Side-chain substitutions in a minibinder against a fatty acid-binding protein

The target was a fatty acid-binding protein from Echinostomatoidea, with the sequence: MTALIGEWEAVGHENLTAILAEIGTPEQVQRDVQGMRIRVTLDIQANEIFVRQSFDDKSFENTFVLGKEMQELTPDGRIVLATVTLESDIKLSHKQKHGFTETTIIRELVDDQMVTTFRIHDSTAKIYYKRIGDPQDTEKHFLHNVTDEDEEFEILSAEPE

The starting design was an 82-residue minibinder: MLISRFRDGDGETLRVFEDDDRLYATLRTPDGETFPFAYSDGQFVALDGDFEVSPSDLFRALFDGDDEEFDELIEELREARR

Here is the predicted structure of the unmutated complex.
């Protein structure tokens, strides 16, 4: 069980705009994020990790199999190949590949805060989070718990095999 | 397999699925209307009409768009239906 499981609220950040610009985030989004309340929910069951990233009332939810390279739609609108690894009880590594570019995201417990460090090329940003509670509303989002009503691809696959 | 969800204050508006290394998505309006997509060549390509949108443009409309911008996207999707 990792010490990073929890619900976290950002209390400060450094260089966030530079990273958003580096990954190509639209300028309007870069400006709007500055005024938003940012939260992260982390929860782990078996070999899966659920990540919810909230910006005010809007959230992006992804579930990963730890150690497996998987496709991810990022909160900034990229389709990337992601590998999430639990390096220790207090450190999580999240690598994202997009074309020839690699973004690394490290989430670490430092004292009583989670520090998330983003790195792309020579740019580095950090977000500092305080714990605000236990993770909520996560159980149904683990891949081993997803039901057939959450799968809508059948209406998409009018084209057979 | 449902791998990503985007939610706003009233519920989920986008779901992203992976099947056999292919990505699909459904966009859902507050009234329950759904618009299915397949991901191809950097675009979400509508499966029930002639429309394409990049993930970045879709994200911007959902995350940062006002009600008019979202409504315009939905109208384009409706008009593109076959």
């Amino acid at each position: 069980m990792t010490a990073l499981i929890g619900e976290w609220e950002a209390v400060g950040h450094e260089n966030l705009t530079a990273i958003l610009a580096e990954i190509g985030t639209p300028e309007q989004v870069q400006r709007d994020v500055q005024g938003m309340r940012i939260r992260v929910t982390l929860d782990i069951q078996a070999n899966e990790i659920f990540v919810r990233q909230s910006f005010d009332d809007k959230s992006f939810e992804n579930t990963f199999v730890l150690g497996k390279e998987m496709q991810e739609l990022t909160p900034d609108g990229r389709i990337v190949l992601a590998t999430v690894t639990l390096e220790s009880d207090i450190k999580l590594s999240h690598k994202q590949k997009h074309g020839f570019t690699e973004t690394t995201i490290i989430r670490e417990l430092v004292d009583d805060q989670m520090v998330t460090t983003f790195r792309i090329h020579d740019s580095t940003a950090k977000i500092y989070y305080k714990r605000i509670g236990d993770p909520q509303d996560t159980e149904k989002h683990f891949l081993h718990n997803v039901t057939d009503e959450d799968e809508e691809f059948e209406i998409l696959s009018a084209e057979p095999e | 397999m449902l791998i990503s969800r985007f939610r706003d204050g009233d519920g989920e508006t986008l779901r992203v699925f992976e099947d056999d290394d292919r990505l699909y998505a459904t966009l859902r309006t507050p009234d329950g209307e759904t618009f299915p997509f397949a991901y191809s060549d950097g675009q979400f390509v509508a499966l029930d009409g002639d429309f394409e949108v990049s993930p970045s443009d879709l994200f911007r409309a959902l995350f940062d768009g006002d009600d008019e911008e979202f409504d315009e996207l939905i109208e384009e999707l409706r008009e593109a239906r076959r």

All structures and effects on binding described here were computed, and none was measured.

In the first round, Ser56Asn left the binder's rank essentially unchanged. Ser56, in the binder's first helix, formed a backbone hydrogen bond with target Gly77. Asparagine kept this bond and added one to the backbone of Asp76 in the same target loop, without apparent benefit. The starting design remained the parent, the design on which further substitutions were made.

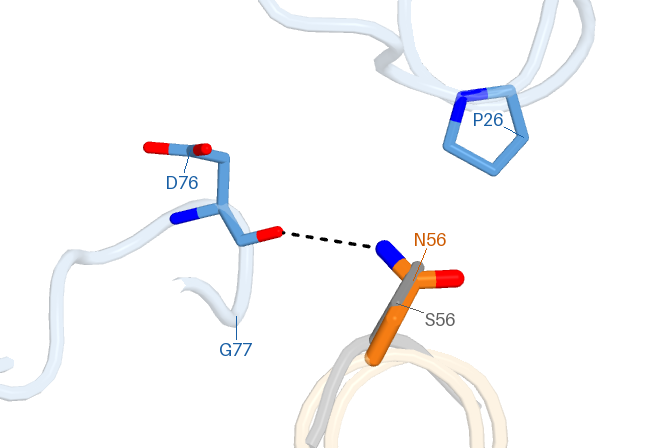
Ser56Asn near target Asp76 and Gly77, with the old side chain in gray, the new one in orange and target residues in blue. These views use one predicted model apiece and draw its polar contacts as dashes; a bond that most other predictions lack is treated as absent in the text.

The second round combined Met1Phe+Arg7Tyr+Arg15Leu+Phe63Arg, and the variant ranked lower than the parent. On the binder's first strand, Phe1 added a contact with target Met70, and Tyr7 hydrogen-bonded to target Glu61. On the second, Leu15 lost the arginine's marginal contact with target Asp150. In the helix, Arg63 bonded to the backbone of target Pro75 but gave up the hydrophobic contacts of Phe63 with Val29, Val33, Met36 and Phe55. Binder Glu18 and Asp21 also lost their hydrogen bonds to target Gln71. A charge beside a nonpolar patch may have been costly, but no single substitution could be blamed, and all were discarded.

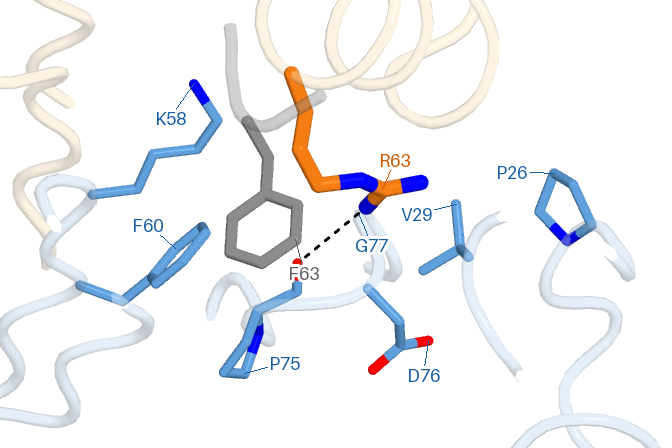
Phe63Arg with target residues including Val29, Lys58, Phe60 and Pro75.

Phe63Thr alone, in round three, had no clear effect on predicted binding and was not retained. The small threonine only grazed target Phe60, abandoning the broad patch that the ring had covered. Elsewhere, binder Arg5 gained a salt bridge with target Glu149, which may have compensated. Despite its extensive contacts, Phe63 appeared dispensable.

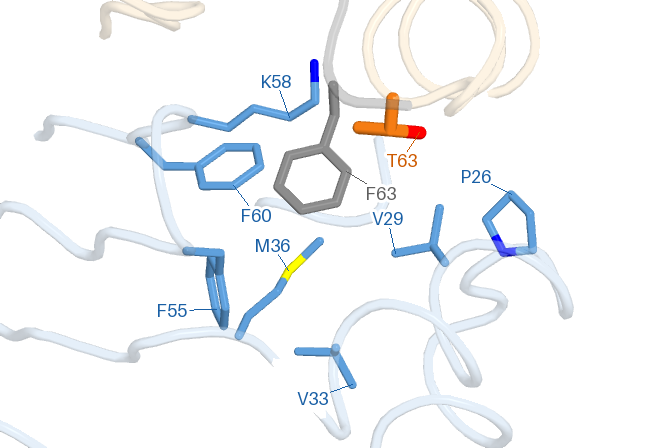
Phe63Thr with target Val29, Val33, Met36, Phe55, Lys58 and Phe60.

Round four introduced Ser4Gln, which was predicted to boost binding. Position 4 lay in the binder's first strand, which paired with a target strand through backbone hydrogen bonds to Ser59, Glu61 and Thr63. Serine had bonded only to target Asn62. The longer glutamine lay against Asn62, Glu72 and Leu73 and hydrogen-bonded to the Leu73 backbone, while binder Phe6 also came into contact with Leu73. The gain probably came from a polar group able to reach beyond the paired strand to a second one. This variant became the parent.

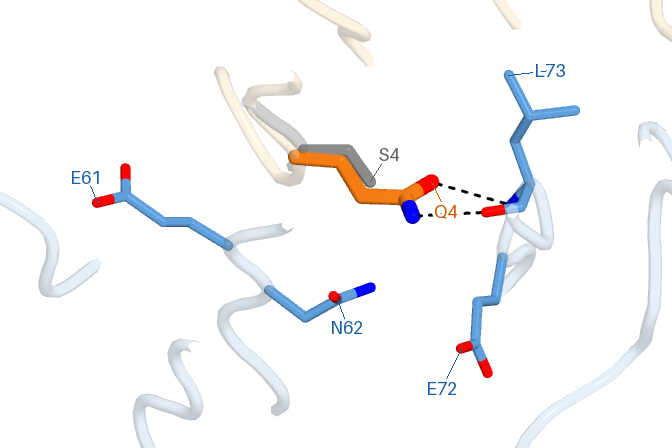
Ser4Gln with target Glu61, Asn62, Glu72 and Leu73.

With Thr34Trp, in round five, the design ranked level with its new parent. Thr34, on the binder's fourth strand, had no consistent contact with the target, whereas tryptophan reached Glu152 and Ile155 in a helix near the target's C-terminus. The extra contact brought no evident advantage, and threonine was kept.

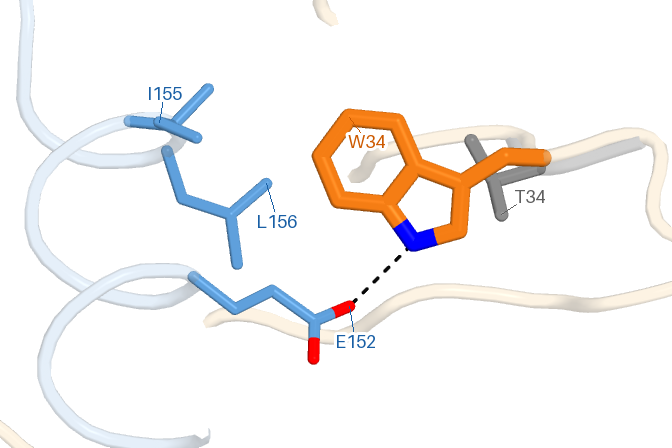
Thr34Trp with target Glu152, Ile155 and Leu156.

Phe59Ile followed in round six and ranked higher than the parent. From the binder's first helix, phenylalanine had rested against target Leu73 and Pro75; isoleucine met Leu73 and Gly77 instead. Binder Phe44 gained contact with target Ile79, and binder Phe63 with target Phe55. A compact, β-branched side chain may have let the neighboring surfaces settle together better than the ring had allowed. Ile59 joined Gln4 in the parent.

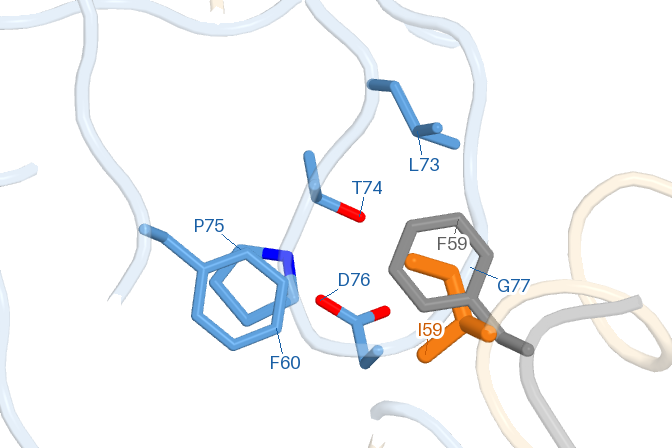
Phe59Ile with target Phe60 and the segment from Leu73 to Gly77.

In round seven, Asp64Trp neither boosted nor diminished predicted binding appreciably. Aspartate, further along the same helix, had contacted target Val29. Tryptophan kept that contact, added Pro26 and hydrogen-bonded to the backbone of Pro75, but binder Phe63 lost touch with target Phe55. These changes may have offset each other, and the parent stood.

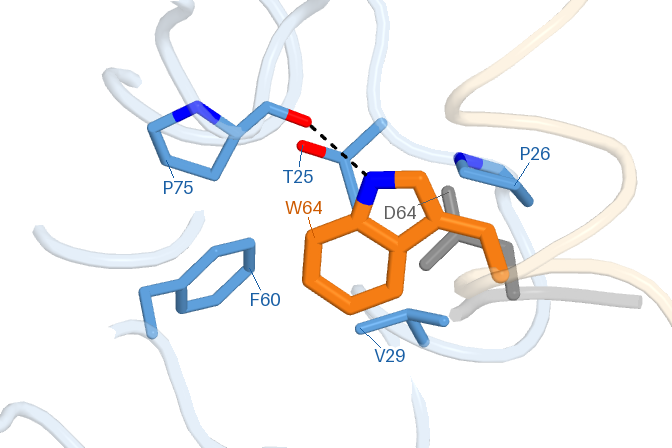
Asp64Trp with target residues including Pro26, Val29 and Pro75.

Round eight tested Thr26Ile, which ranked about the same as the parent and was dropped. On the binder's third strand, threonine had made no lasting contact, while isoleucine lay against target Glu152 and Leu156. As at position 34, adding nonpolar surface against this target helix made little difference.

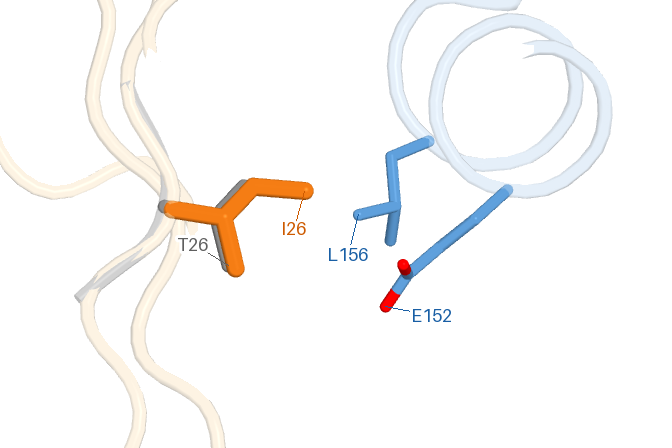
Thr26Ile with target Glu152 and Leu156.

Predicted binding also held steady with Leu62Ile in round nine. Both isomers, in the binder's first helix, only brushed target Lys58, so the shift in branching had little interface to act on. Binder Leu2 and Phe17 picked up contacts with target Glu149 and Leu156, respectively, but the substitution was not carried forward.

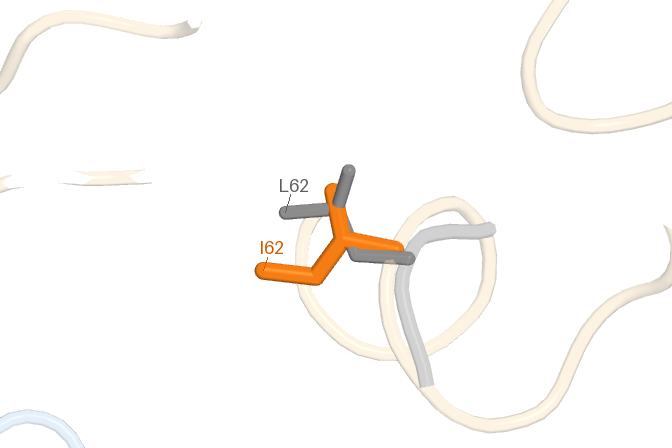
Leu62Ile, with no target residue near enough to be drawn.

Gly9Pro, in round ten, produced no real change in rank. Glycine, in the loop after the binder's first strand, had made a backbone hydrogen bond with target Asp57. Proline, which lacks an amide hydrogen, lost that bond and simply rested against Asp57. The bond therefore seemed inessential, although the parent kept its glycine.

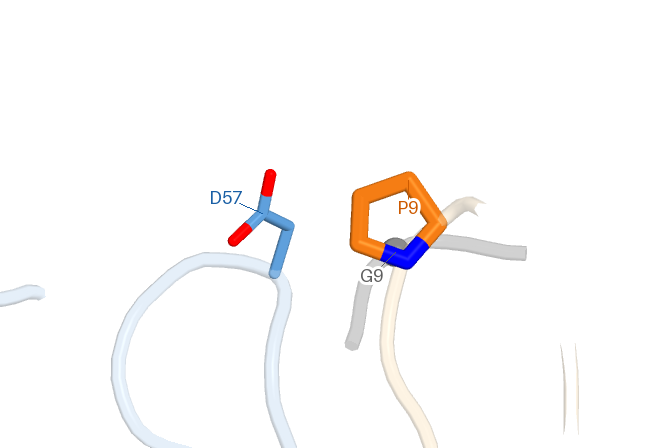
Gly9Pro beside target Asp57.

The substitution in round eleven, Ile59Thr, ranked alongside the parent. Threonine preserved the contacts with target Leu73 and Gly77, added Pro75, and hydrogen-bonded to the backbones of Pro75 and Gly77, while binder Phe63 lost its contact with target Phe55. That a polar, β-branched residue served about equally well suggested that compact shape mattered more here than hydrophobicity. Ile59 stayed.

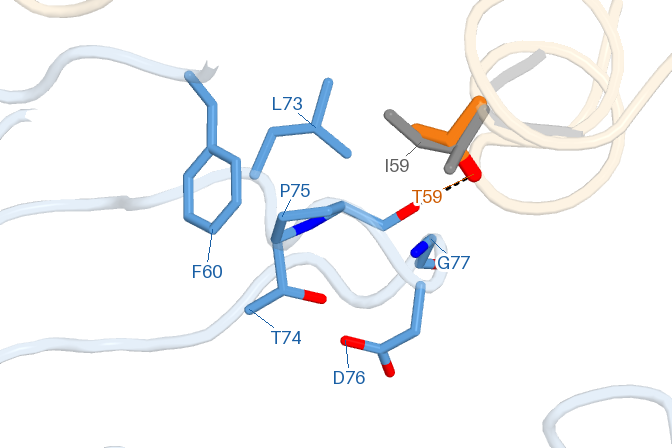
Ile59Thr with target Phe60 and the segment from Leu73 to Gly77.

Round twelve brought together Phe6Ile+Asp8Asn+Gly9Ala+Asp64Trp, a combination predicted to boost binding. Ile6 maintained the first strand's contacts with target Phe60 and Leu73, and binder Ile59 now reached Phe60 too. In the binder's loop, Asn8 removed a like-charge pairing with target Asp57 at the price of a salt bridge with Lys58, and Ala9 gave up the backbone bond to Asp57. Trp64 again bonded to the backbone of target Pro75, but this time lay against Val29, Val33, Met36 and Phe55, a more extensive hydrophobic seat than in round seven. Because Asp64Trp had been neutral alone, any benefit from it presumably depended on the accompanying changes. The credit could not be divided, and all four entered the parent.

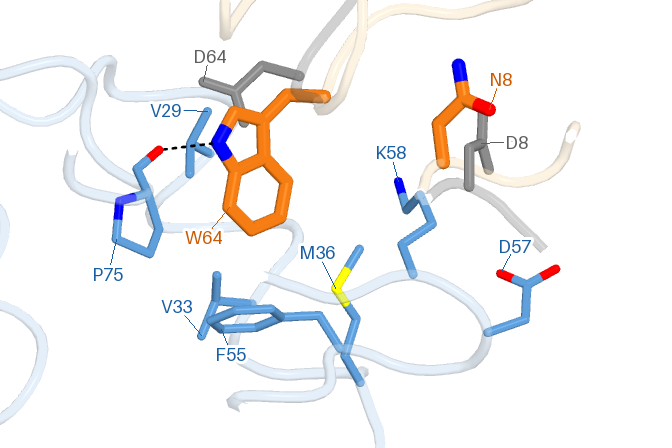
Asp64Trp and Asp8Asn with target Val29, Val33, Met36, Phe55, Asp57, Lys58 and Pro75.

Ser56Ala+Arg60Tyr+Phe63Gln+Phe70Asn, in round thirteen, left the ranking much as it was. Ala56 retained the backbone bond with target Gly77, and Tyr60, unlike the arginine, engaged target Pro26, Gln28 and Val29. Gln63 lost the contact with target Phe55 but stayed against Lys58 and Phe60, which binder Trp64 now also reached, perhaps covering for the missing ring. Position 70, in the binder's second helix, had no steady contact in either form. None of these was adopted.

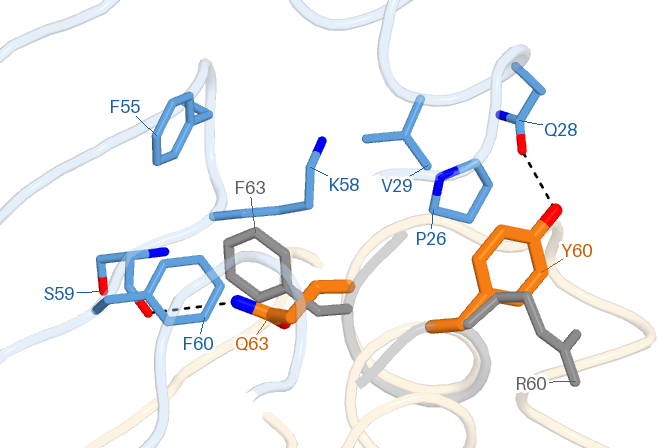
Phe63Gln and Arg60Tyr with target residues including Pro26, Gln28, Val29, Lys58 and Phe60.

In round fourteen, Ala25Ile ranked no higher or lower to any clear degree. This third-strand position of the binder merely exchanged a glancing contact with target Leu156 for one with Phe153. Binder Leu2 and Arg5 shifted from target Glu149 to Asp150, which also paired with binder Arg15, suggesting that neighboring acidic residues could substitute for one another. The parent was unchanged.

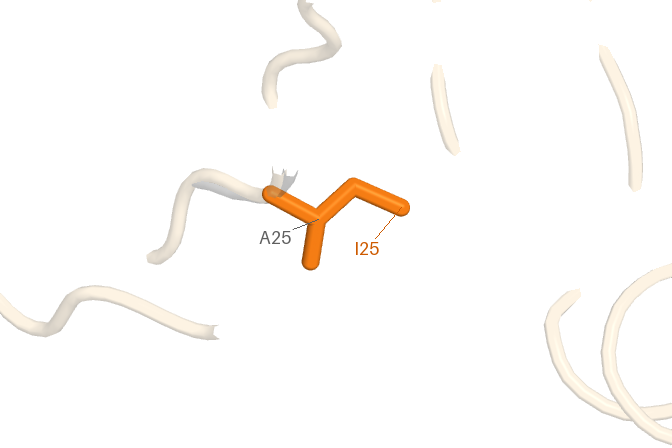
Ala25Ile, with no target residue close enough to appear.

Met1Arg was effectively neutral for predicted binding in round fifteen. The binder's terminal methionine had rested on target Leu143, whereas arginine only skimmed Leu143 and Asp150 and formed no salt bridge. The original contact seemed to contribute little, though methionine was retained.

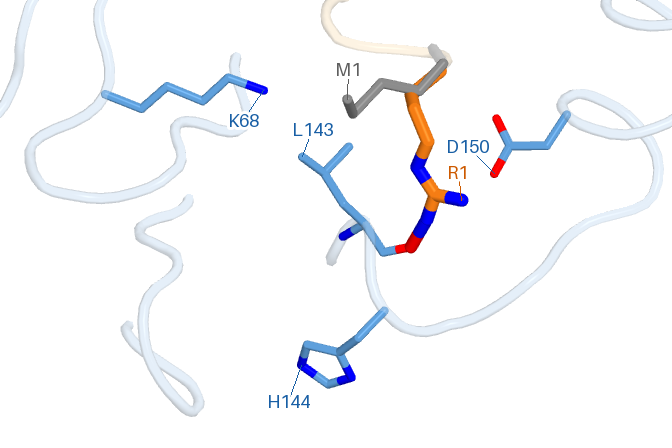
Met1Arg with target Lys68, Leu143, His144 and Asp150.

Round sixteen applied Arg5Lys+Arg7Ile+Tyr39Phe+Ser56Pro, and the variant's rank was comparable to the parent's. Lys5 still lay against target His141 but lost the hydrogen bond to it and the salt bridge with Glu149. Ile7 lost the salt bridge with target Glu61, and binder Arg15 lost its own with Glu152. Phe39, on the fourth strand, kept the contact with target Ile79, while Pro56 lost the backbone bond to Gly77. Positions 5 and 7 preserved their backbone pairing with the target, which may explain why so many polar losses were tolerated. The set was not kept.

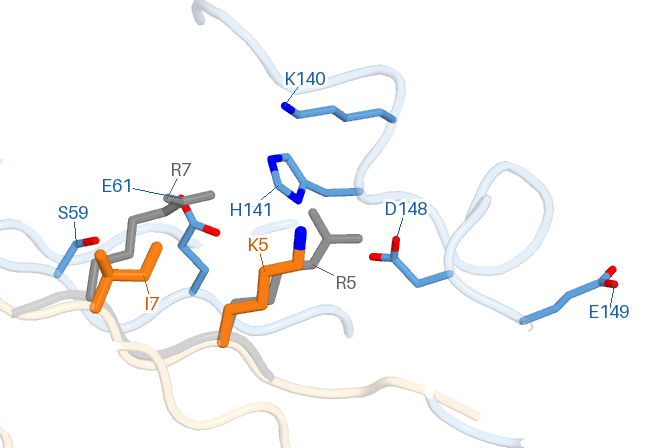
Arg5Lys and Arg7Ile with target residues including Ser59, Glu61, His141 and Glu149.

The best design overall was thus that of round twelve, carrying Ser4Gln+Phe6Ile+Asp8Asn+Gly9Ala+Phe59Ile+Asp64Trp. It ranked far higher than the starting design, and its interface was predicted with confidence.

Its sequence was: MLIQRIRNADGETLRVFEDDDRLYATLRTPDGETFPFAYSDGQFVALDGDFEVSPSDLIRALFWGDDEEFDELIEELREARR

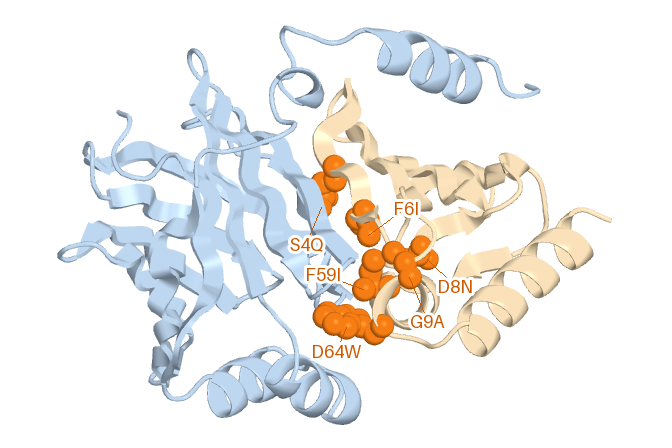
The whole final complex, with the target in pale blue, the binder in pale orange and side chains that differ from the start as orange spheres.

Taken together, the predictions favored a binder that paired the backbone of positions 3, 5 and 7 with target Thr63, Glu61 and Ser59 and fitted closely around target Leu73. The clearest preferences were for a longer polar side chain, glutamine, at position 4 to reach the Leu73 backbone, and for a compact, β-branched residue, isoleucine or threonine, at position 59. Nonpolar residues at binder position 6 covered target Phe60 and Leu73, and those at 23, 39, 44 and 55 surrounded target Ile79. Tryptophan at position 64 occupied the target patch of Val29, Val33, Met36 and Phe55, but was favored only together with Ile6, Asn8 and Ala9.

The predictions argued against phenylalanine at position 59 and, less certainly, against arginine at position 63 or loss of the hydrogen bonds to target Gln71, both seen only in a multiple substitution. They offered no reward for extra bulk against the target's C-terminal helix, and showed little dependence on the salt bridges of binder Arg5, Arg7 and Arg15 or on the side chains at positions 1 and 56.